The target was the carrier domain of highly reducing polyketide synthase 19 from Pyricularia oryzae, with this sequence: AVAAQALELVADKFSNLVLVPRDRLDLLRPLSDVGVDSMLAAEFRGWIYQQLKVNVPYLTMLASTTTLTMLSELIAGKL

The starting binder was an antibody Fv, numbered here sequentially along each chain: VH: QVQLQESGAEVMKPGASVKISCKATGYTFTDDETEWMKQRPGGGLEYIGEILPLAGLTYYNEKFKGKATFTADTSSNTAYMQLSSLTSEDSAVYYCARIGIDGYYWGQGTTLTVSS VL: DIELTQSPATLSVTPGDSVSLSCRASQSIGDNLHWYQQKSHEPPRLLIKYADELESGIPSRFSGSGSGTDFTLSINSVETEDFGMYFCGQDYDFPLTFGGGTKLEIK

Backbone model:
Amino acid sequence: AVAAQALELVADKFSNLVLVPRDRLDLLRPLSDVGVDSMLAAEFRGWIYQQLKVNVPYLTMLASTTTLTMLSELIAGKL
Amino acid sequence: QVQLQESGAEVMKPGASVKISCKATGYTFTDDETEWMKQRPGGGLEYIGEILPLAGLTYYNEKFKGKATFTADTSSNTAYMQLSSLTSEDSAVYYCARIGIDGYYWGQGTTLTVSS
Amino acid sequence: DIELTQSPATLSVTPGDSVSLSCRASQSIGDNLHWYQQKSHEPPRLLIKYADELESGIPSRFSGSGSGTDFTLSINSVETEDFGMYFCGQDYDFPLTFGGGTKLEIK
């Protein structure tokens, strides 16, 4: 419920940041595999904070294990 | 309440190594990064780098690659920074910090003096 | 690396004066700019996070403004306890960087 709502929001933003259509995003693939670099991570972190007041650490964002699904669950646990 | 407790002041000779600890209490350590900072007398703050304890993932400021090494012990909620091949340029106060989730928390600082 | 340039280096004021401290970033960092106070022999203390959000427990005479490259810390009616060093720091991109500081001292 909350995690699914969070996932929808962050997936929509991520789609725009990496220029991948929403229906082609792999929600279980690490963000680093989709081409996220430090600049995109910074923008995404900033947007998440402004929208949801949740701070996602840099290394969490760039970790080889972090997926959109895992990110949405982390965010939901902090709402 | 969140607290970061650093190990005590050190006096070392050039060429030696030192290991500074940073014990976290008041929250679950493993989900967040621990940052390390250097401050020389009368000077500004320099970011050394950080560690994410869960995976041991690290980032080092290029200026400190080869100088600083980070480790963590998740069972004791303690992060460590080792400084090698000490010179007088390494004399400073070293802070650990947790910057992010629900505030900005700094350790009390560890003073390192390197002299002959 | 993103450079943060603080000015002035020193501000000499009398208690009761109002002051503004400047921090300029070498590139846009959005709102990812935080202000710290540091007194002698103490760790830094967070005052303002994300350019304009006052940290809990910090007196309301402190405020922050700006975004992008130009940021300001304001202290309305300086009190004697406010003298010390002030730093800005950014967490927009690696490596994290800090300004050189502004010393607020009694005139």

Every structure and every shift in binding came from a computational model, and none was measured.

The first round made the light-chain change E53V, in CDR-L2. As long as it was included, the binder was predicted to underperform the reference, meaning the best design so far, here the starting one. A negative charge gave way to a small, branched hydrophobic group. Neither design could be placed reliably on the target, so no contact explained the loss.

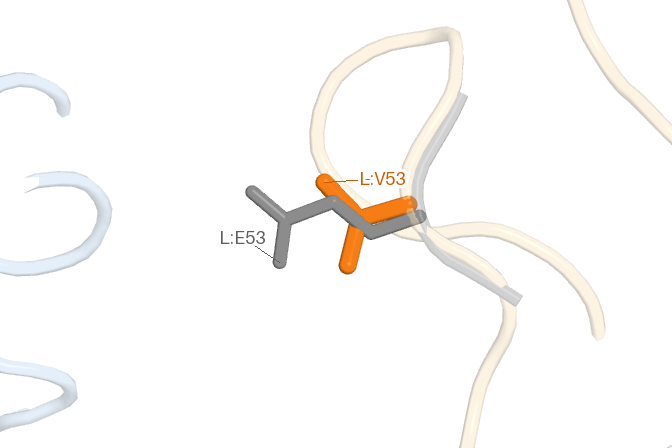
Light-chain E53V, with the old binder laid onto the new pose and no target residue near enough to draw; close-ups show old side chains in gray, new ones in orange and target residues in blue. Each close-up shows one of several predicted models, with close polar atoms joined by dashes; the text goes by what most predictions agree on, which may be fewer bonds.

Next came heavy-chain I51L + light-chain F94W. Against the target, this form performed worse than the reference in the model. The first change moved a branch point in a CDR-H2 side chain, and the second enlarged an aromatic ring in CDR-L3. The binding arrangement remained uncertain, and neither change could be blamed alone.

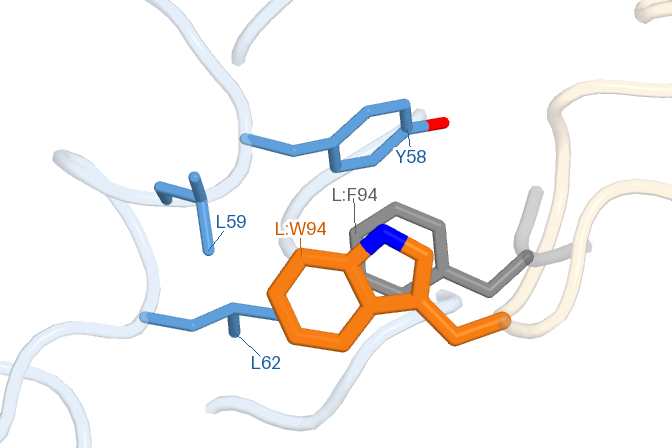
Light-chain F94W, with target Tyr58, Leu59 and Leu62.

Round three tried heavy-chain E50V + L52F, and predicted affinity went down. Together these made CDR-H2 more hydrophobic, removing a charge and adding a ring. Again there was no dependable pose to interpret, and the starting design stayed the reference.

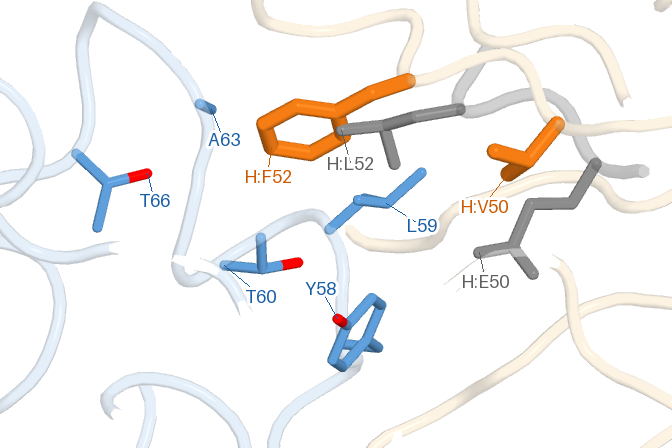
Heavy-chain E50V + L52F, with target Tyr58, Leu59, Thr60, Ala63 and Thr66.

Round four made heavy-chain L57D, also in CDR-H2. With this change included, the binder was expected to outbind the reference. The model now settled on a pose, with the aspartate lightly touching target Leu59, Ala63 and Ser64. A short, polar side chain plausibly suited the neighborhood of a serine better than leucine had, though there were no reliable earlier contacts to compare. L57D was carried forward into a new reference.

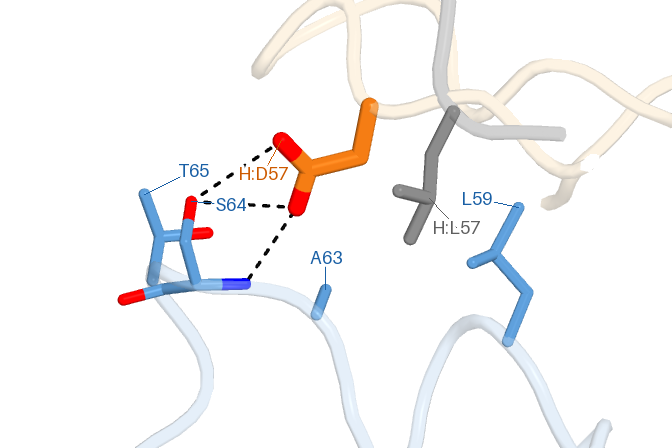
Heavy-chain L57D, with target Leu59, Ala63, Ser64 and Thr65.

Then came heavy-chain D31E + light-chain Y92F, a form whose computed performance was on a par with the reference. Heavy-chain Asp31, in CDR-H1, had grazed target Leu74, and the longer glutamate grazed target Pro57 instead. Light-chain Phe92 lay against target Ala42 as the tyrosine had, and its backbone added a hydrogen bond to target Tyr58. The shared ring seemed sufficient for that packing. Neither change was kept.

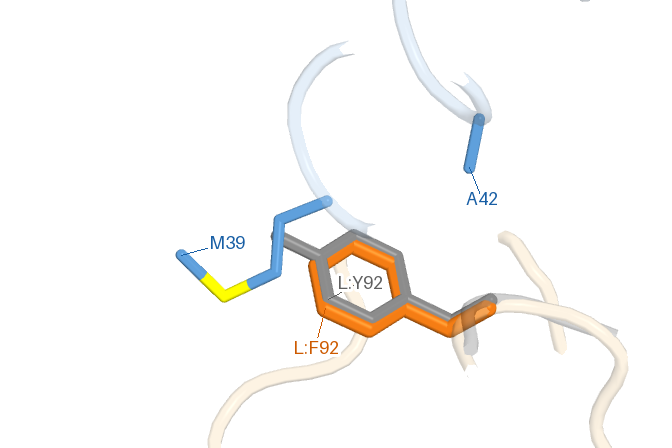
Light-chain Y92F, with target Met39 and Ala42 and the old binder laid onto the new pose.

For heavy-chain D32F + E50F, predicted affinity fell. In the reference, heavy-chain Asp32 brushed target Pro57, and heavy-chain Glu50 rested against target Leu59. With both acids replaced by phenylalanine, the model no longer placed the binder reliably. Hydrophobic neighbors might seem to invite aromatic rings, but the bulk or the lost charges may have outweighed any benefit.

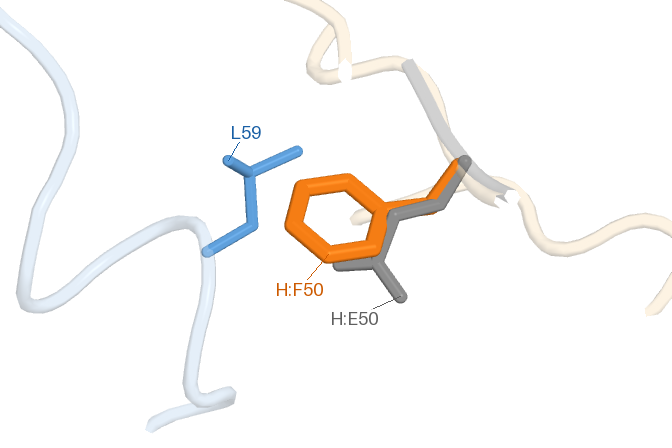
Heavy-chain E50F beside target Leu59, with the variant laid onto the earlier design's pose.

Round seven combined heavy-chain E50M + light-chain F94N. Carrying this pair, the binder was predicted to fall short of the reference. Heavy-chain Glu50 had leaned on target Leu59, while light-chain Phe94 had covered target Tyr58 and Leu59. Both changes therefore altered the surroundings of one target leucine, and the pose became uncertain. Losing either the acid or the ring could have been responsible.

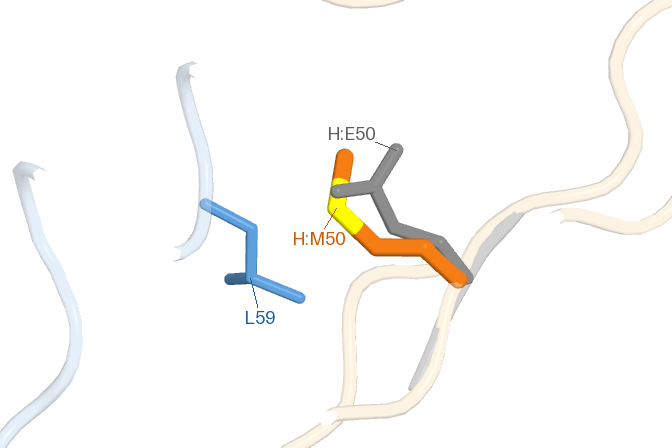
Heavy-chain E50M beside target Leu59, with the variant laid onto the earlier design's pose.

The next form, heavy-chain Y27W + D57E, did worse against the target than the reference in the calculation. Heavy-chain Tyr27, in CDR-H1, had made no consistent contact, and heavy-chain Asp57 had just reached target Leu59, Ala63 and Ser64. The variant had no trustworthy pose. Glutamate kept the charge but may have held it too far out, or tryptophan may have disturbed its own loop.

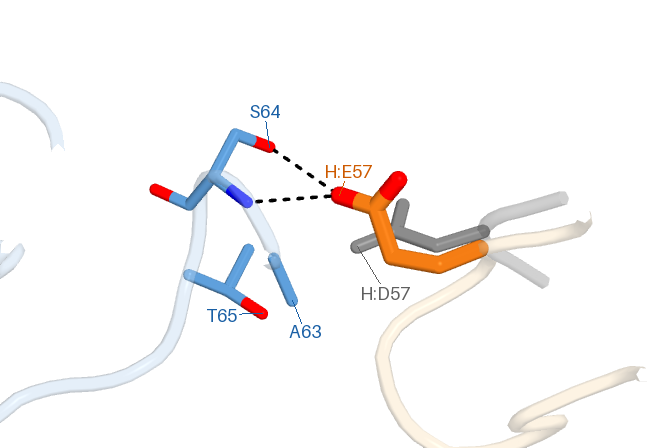
Heavy-chain D57E, with target Ala63, Ser64 and Thr65.

Round nine brought heavy-chain D32M + E50P, and predicted affinity dropped sharply. The light touch of heavy-chain Asp32 on target Pro57 and the packing of heavy-chain Glu50 on target Leu59 gave way to an unresolved pose. Proline restricts the backbone and lacks an amide hydrogen, so it may have distorted the base of CDR-H2, although its effect was not separated from the methionine's.

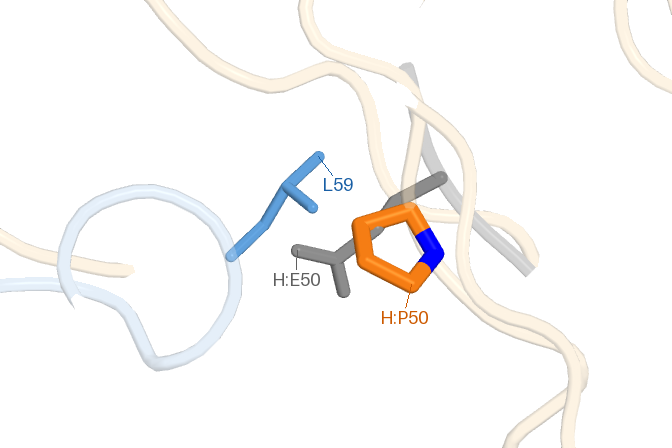
Heavy-chain E50P, with target Leu59.

With heavy-chain Y59G in place, the binder was expected to track the reference closely. This CDR-H2 tyrosine had only skimmed target Leu59, and glycine did likewise. Elsewhere, light-chain Asp93 lost a hydrogen bond to target Tyr58, and light-chain Phe94 stopped packing against target Leu59. Those losses hardly registered, and the tyrosine ring appeared to contribute little. The change was not adopted.

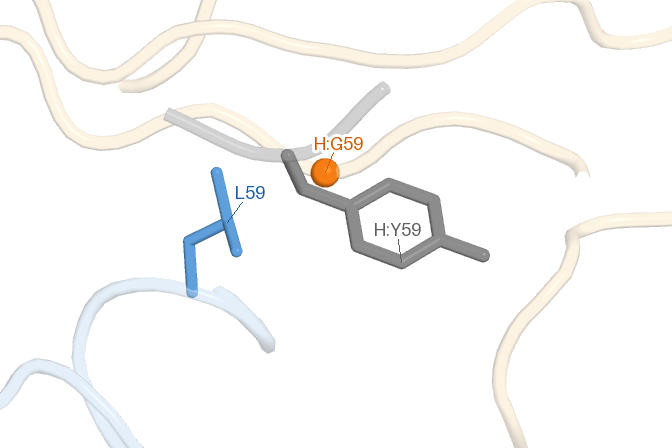
Heavy-chain Y59G, with target Leu59.

Round eleven turned to light-chain D31E, in CDR-L1, and this form was modelled as level with the reference. Aspartate and glutamate each made only glancing contact with target Gln50. Lengthening an acid at what looked like the rim of the interface apparently mattered little, and the aspartate stayed.

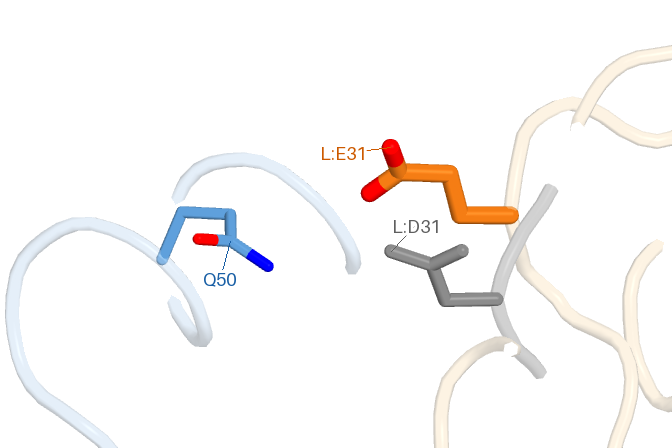
Light-chain D31E, with target Gln50.

For light-chain D31L + Y50L, predicted affinity stayed about the same. Light-chain Leu31 still just reached target Gln50. In CDR-L2, Leu50 kept the tyrosine's packing on target Tyr49 but lacked its hydrogen bond to target Asn55.

Much shifted elsewhere. Heavy-chain Asp32 gained a salt bridge to target Lys78, heavy-chain Leu52 settled against target Pro57, and heavy-chain Ile101 gained a backbone hydrogen bond to target Asn55. Meanwhile, heavy-chain Glu33 lost its bond to the backbone of target Thr60, and light-chain Glu53 lost its packing on target Tyr49 and its salt bridge to target Lys53. Gains and losses may have cancelled, and the reference stood.

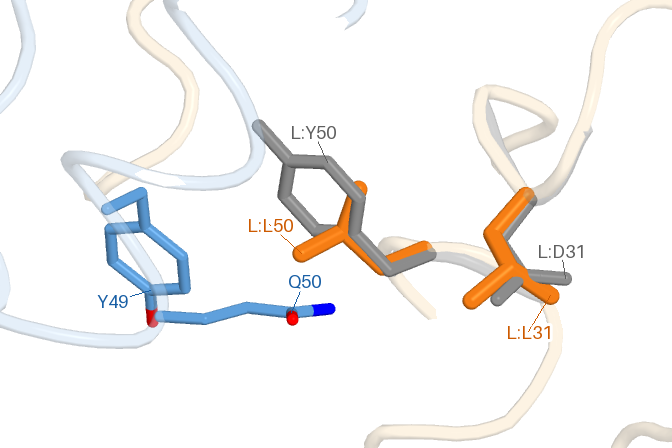
Light-chain D31L + Y50L, with target Tyr49 and Gln50 and the old binder laid onto the new pose.

Round thirteen paired heavy-chain I101W + light-chain Y50H. With both included, the binder was predicted to outbind the reference by a wide margin. Heavy-chain Ile101, in CDR-H3, had packed against target Pro57 and Lys78 and made a backbone-to-backbone hydrogen bond with target Asn55. Tryptophan preserved these and also spread over target Val54, Val56, Thr60, Leu74 and Ile75. Light-chain His50 lay against target Tyr49 and Asn55, without the tyrosine's hydrogen bond to the latter.

Around them, heavy-chain Asp32 gained a salt bridge to target Lys78, light-chain Asp91 a hydrogen bond to target Asn55, and light-chain Tyr92 a backbone hydrogen bond to target Arg45. A broad indole ring covering a largely hydrophobic patch was the likeliest explanation, though this round could not divide the credit. Both changes joined L57D in the reference.

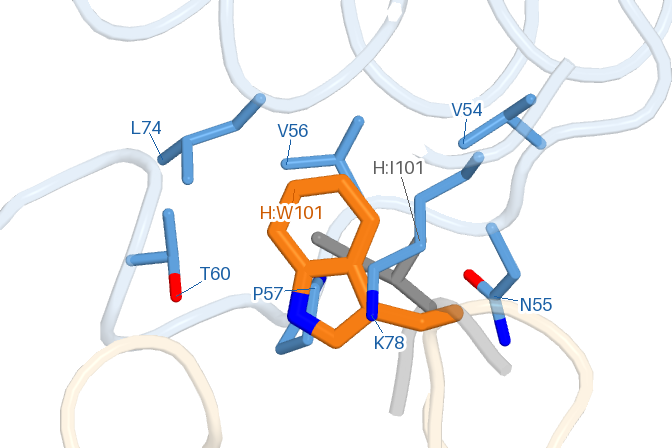
Heavy-chain I101W, with target Val54, Asn55, Val56, Pro57, Thr60, Leu74 and Lys78.

The heavy-chain D57T form followed, and in the model it performed worse than this reference. By now heavy-chain Asp57 packed against target Leu59 and Ala63 and hydrogen-bonded to both the backbone and side chain of target Ser64. Threonine retained the packing but lost those bonds, and a new hydrogen bond from light-chain His50 to target Tyr49 did not compensate. The site seemed to want aspartate's carboxylate, beyond mere smallness and polarity.

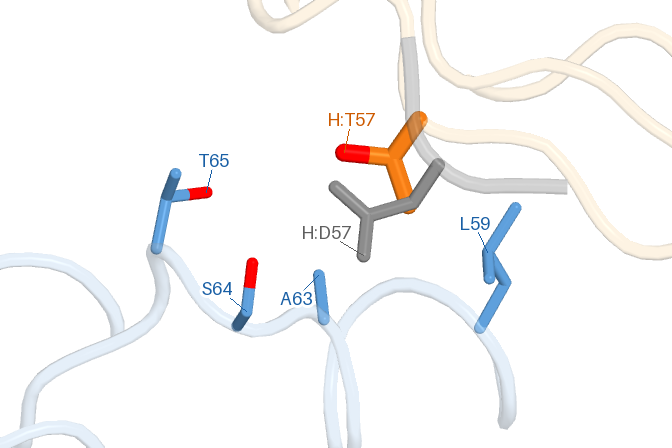
Heavy-chain D57T, with target Leu59, Ala63, Ser64 and Thr65.

Round fifteen made light-chain N32Q + F94L, and predicted affinity went up. Light-chain Gln32 touched target Arg45 and Asn55 faintly, as the asparagine had. Light-chain Leu94 stayed against target Tyr58 but gave up the phenylalanine's contact with target Leu59. The contacts did not explain the improvement, and neither change was tested alone. Both were carried forward.

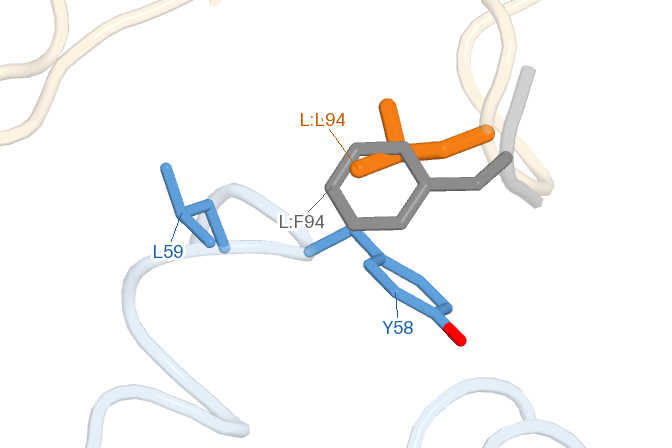
Light-chain F94L, with target Tyr58 and Leu59.

Next was light-chain H50Y + L94N. As long as these were present, the binder was expected to trail the reference. The restored tyrosine packed against target Tyr49 and Asn55 as histidine had, and regained its hydrogen bond to Asn55. Light-chain Asn94 still met target Tyr58, but a polar amide may have been a poorer partner for that ring than leucine. Whichever change was responsible, an added hydrogen bond had not guaranteed a gain.

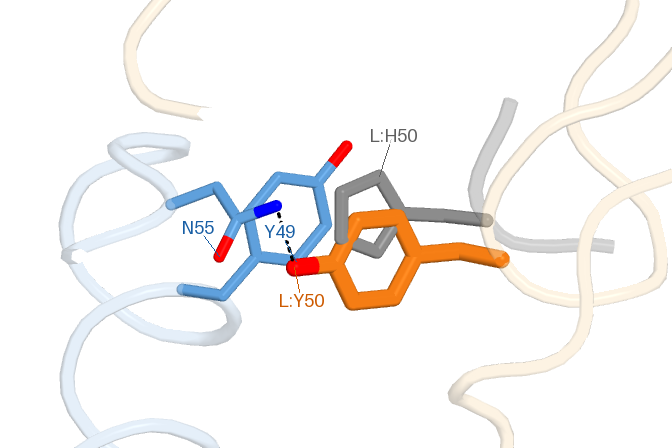
Light-chain H50Y, with target Tyr49 and Asn55.

Round seventeen tested heavy-chain W101T. Against the target, this form was computed to perform far worse than the reference. Threonine kept the backbone bond with target Asn55 and packed against target Val54, Asn55, Leu74 and Lys78, but no longer covered Val56, Pro57, Thr60 or Ile75. Heavy-chain Tyr104 and light-chain Asp91 also lost their hydrogen bonds to target Asn55. This single change isolated the tryptophan's importance, and suggested that its ring both filled the patch and steadied nearby polar contacts.

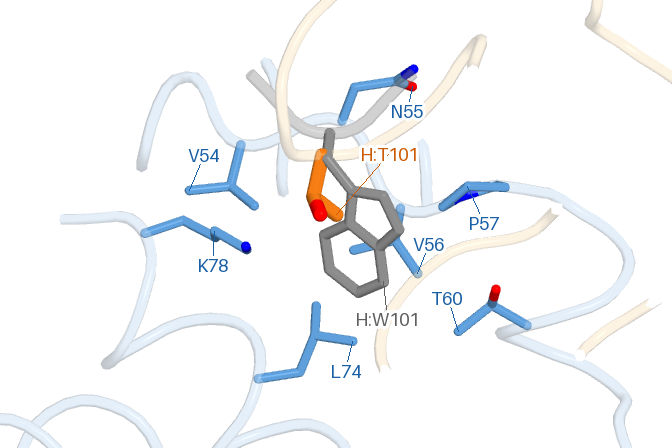
Heavy-chain W101T, with target Val54, Asn55, Val56, Pro57, Thr60, Leu74 and Lys78.

For heavy-chain T58W, predicted affinity was essentially unchanged. The CDR-H2 threonine had made only marginal contact with target Leu59, and tryptophan did no more. A large ring apparently offered little where it found no surface to cover, and it was not kept.

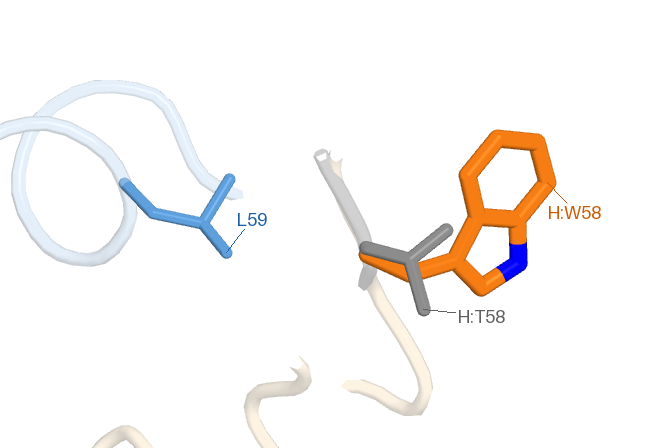
Heavy-chain T58W, with target Leu59.

The best design overall came from round fifteen and was predicted to bind far better than the start, with moderate confidence in its modelled interface. It carried heavy-chain L57D + I101W and light-chain N32Q + Y50H + F94L: VH: QVQLQESGAEVMKPGASVKISCKATGYTFTDDETEWMKQRPGGGLEYIGEILPLAGDTYYNEKFKGKATFTADTSSNTAYMQLSSLTSEDSAVYYCARIGWDGYYWGQGTTLTVSS VL: DIELTQSPATLSVTPGDSVSLSCRASQSIGDQLHWYQQKSHEPPRLLIKHADELESGIPSRFSGSGSGTDFTLSINSVETEDFGMYFCGQDYDLPLTFGGGTKLEIK

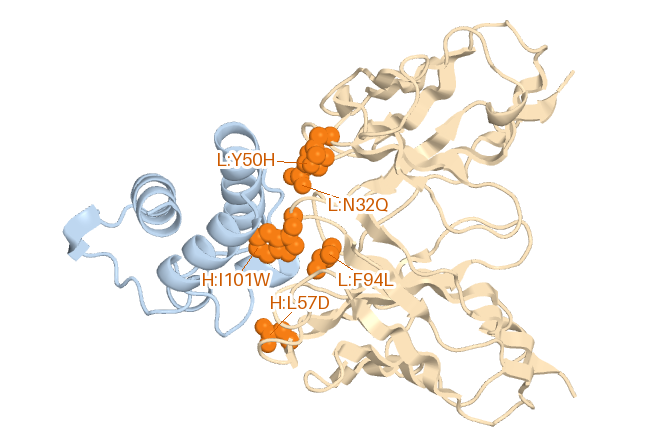
The whole final complex, with the target in pale blue, the binder in pale orange and side chains that differ from the start as orange spheres.

So what did this target want? Above all, the predictions favored a large aromatic side chain at heavy-chain 101, where tryptophan covered the patch around target Val54, Val56, Pro57, Leu74 and Ile75. Beside it, target Asn55 was held by that residue's backbone, heavy-chain Tyr104 and light-chain Asp91. They also favored a short acid at heavy-chain 57, bonded to target Ser64. Light-chain His50 against target Tyr49, light-chain Leu94 against target Tyr58, and light-chain Gln32 belonged to the favored combination, though each was supported only by paired changes.

Acidic residues completed the modelled interface. Heavy-chain Asp32 paired with target Lys78, light-chain Glu53 with target Lys53, and light-chain Asp91 with target Arg45, while heavy-chain Glu33 hydrogen-bonded to target Thr60.

The predictions argued against threonine at heavy-chain 101 or 57. More tentatively, they argued against asparagine at light-chain 94 and against replacing heavy-chain Glu50 with a hydrophobic residue or proline, changes that always fared poorly but never came alone. They offered little reward for altering the faint contacts at light-chain 31 or heavy-chain 58 and 59. Bulk was favored where it had a hydrophobic surface to cover, with well-matched polar partners around it.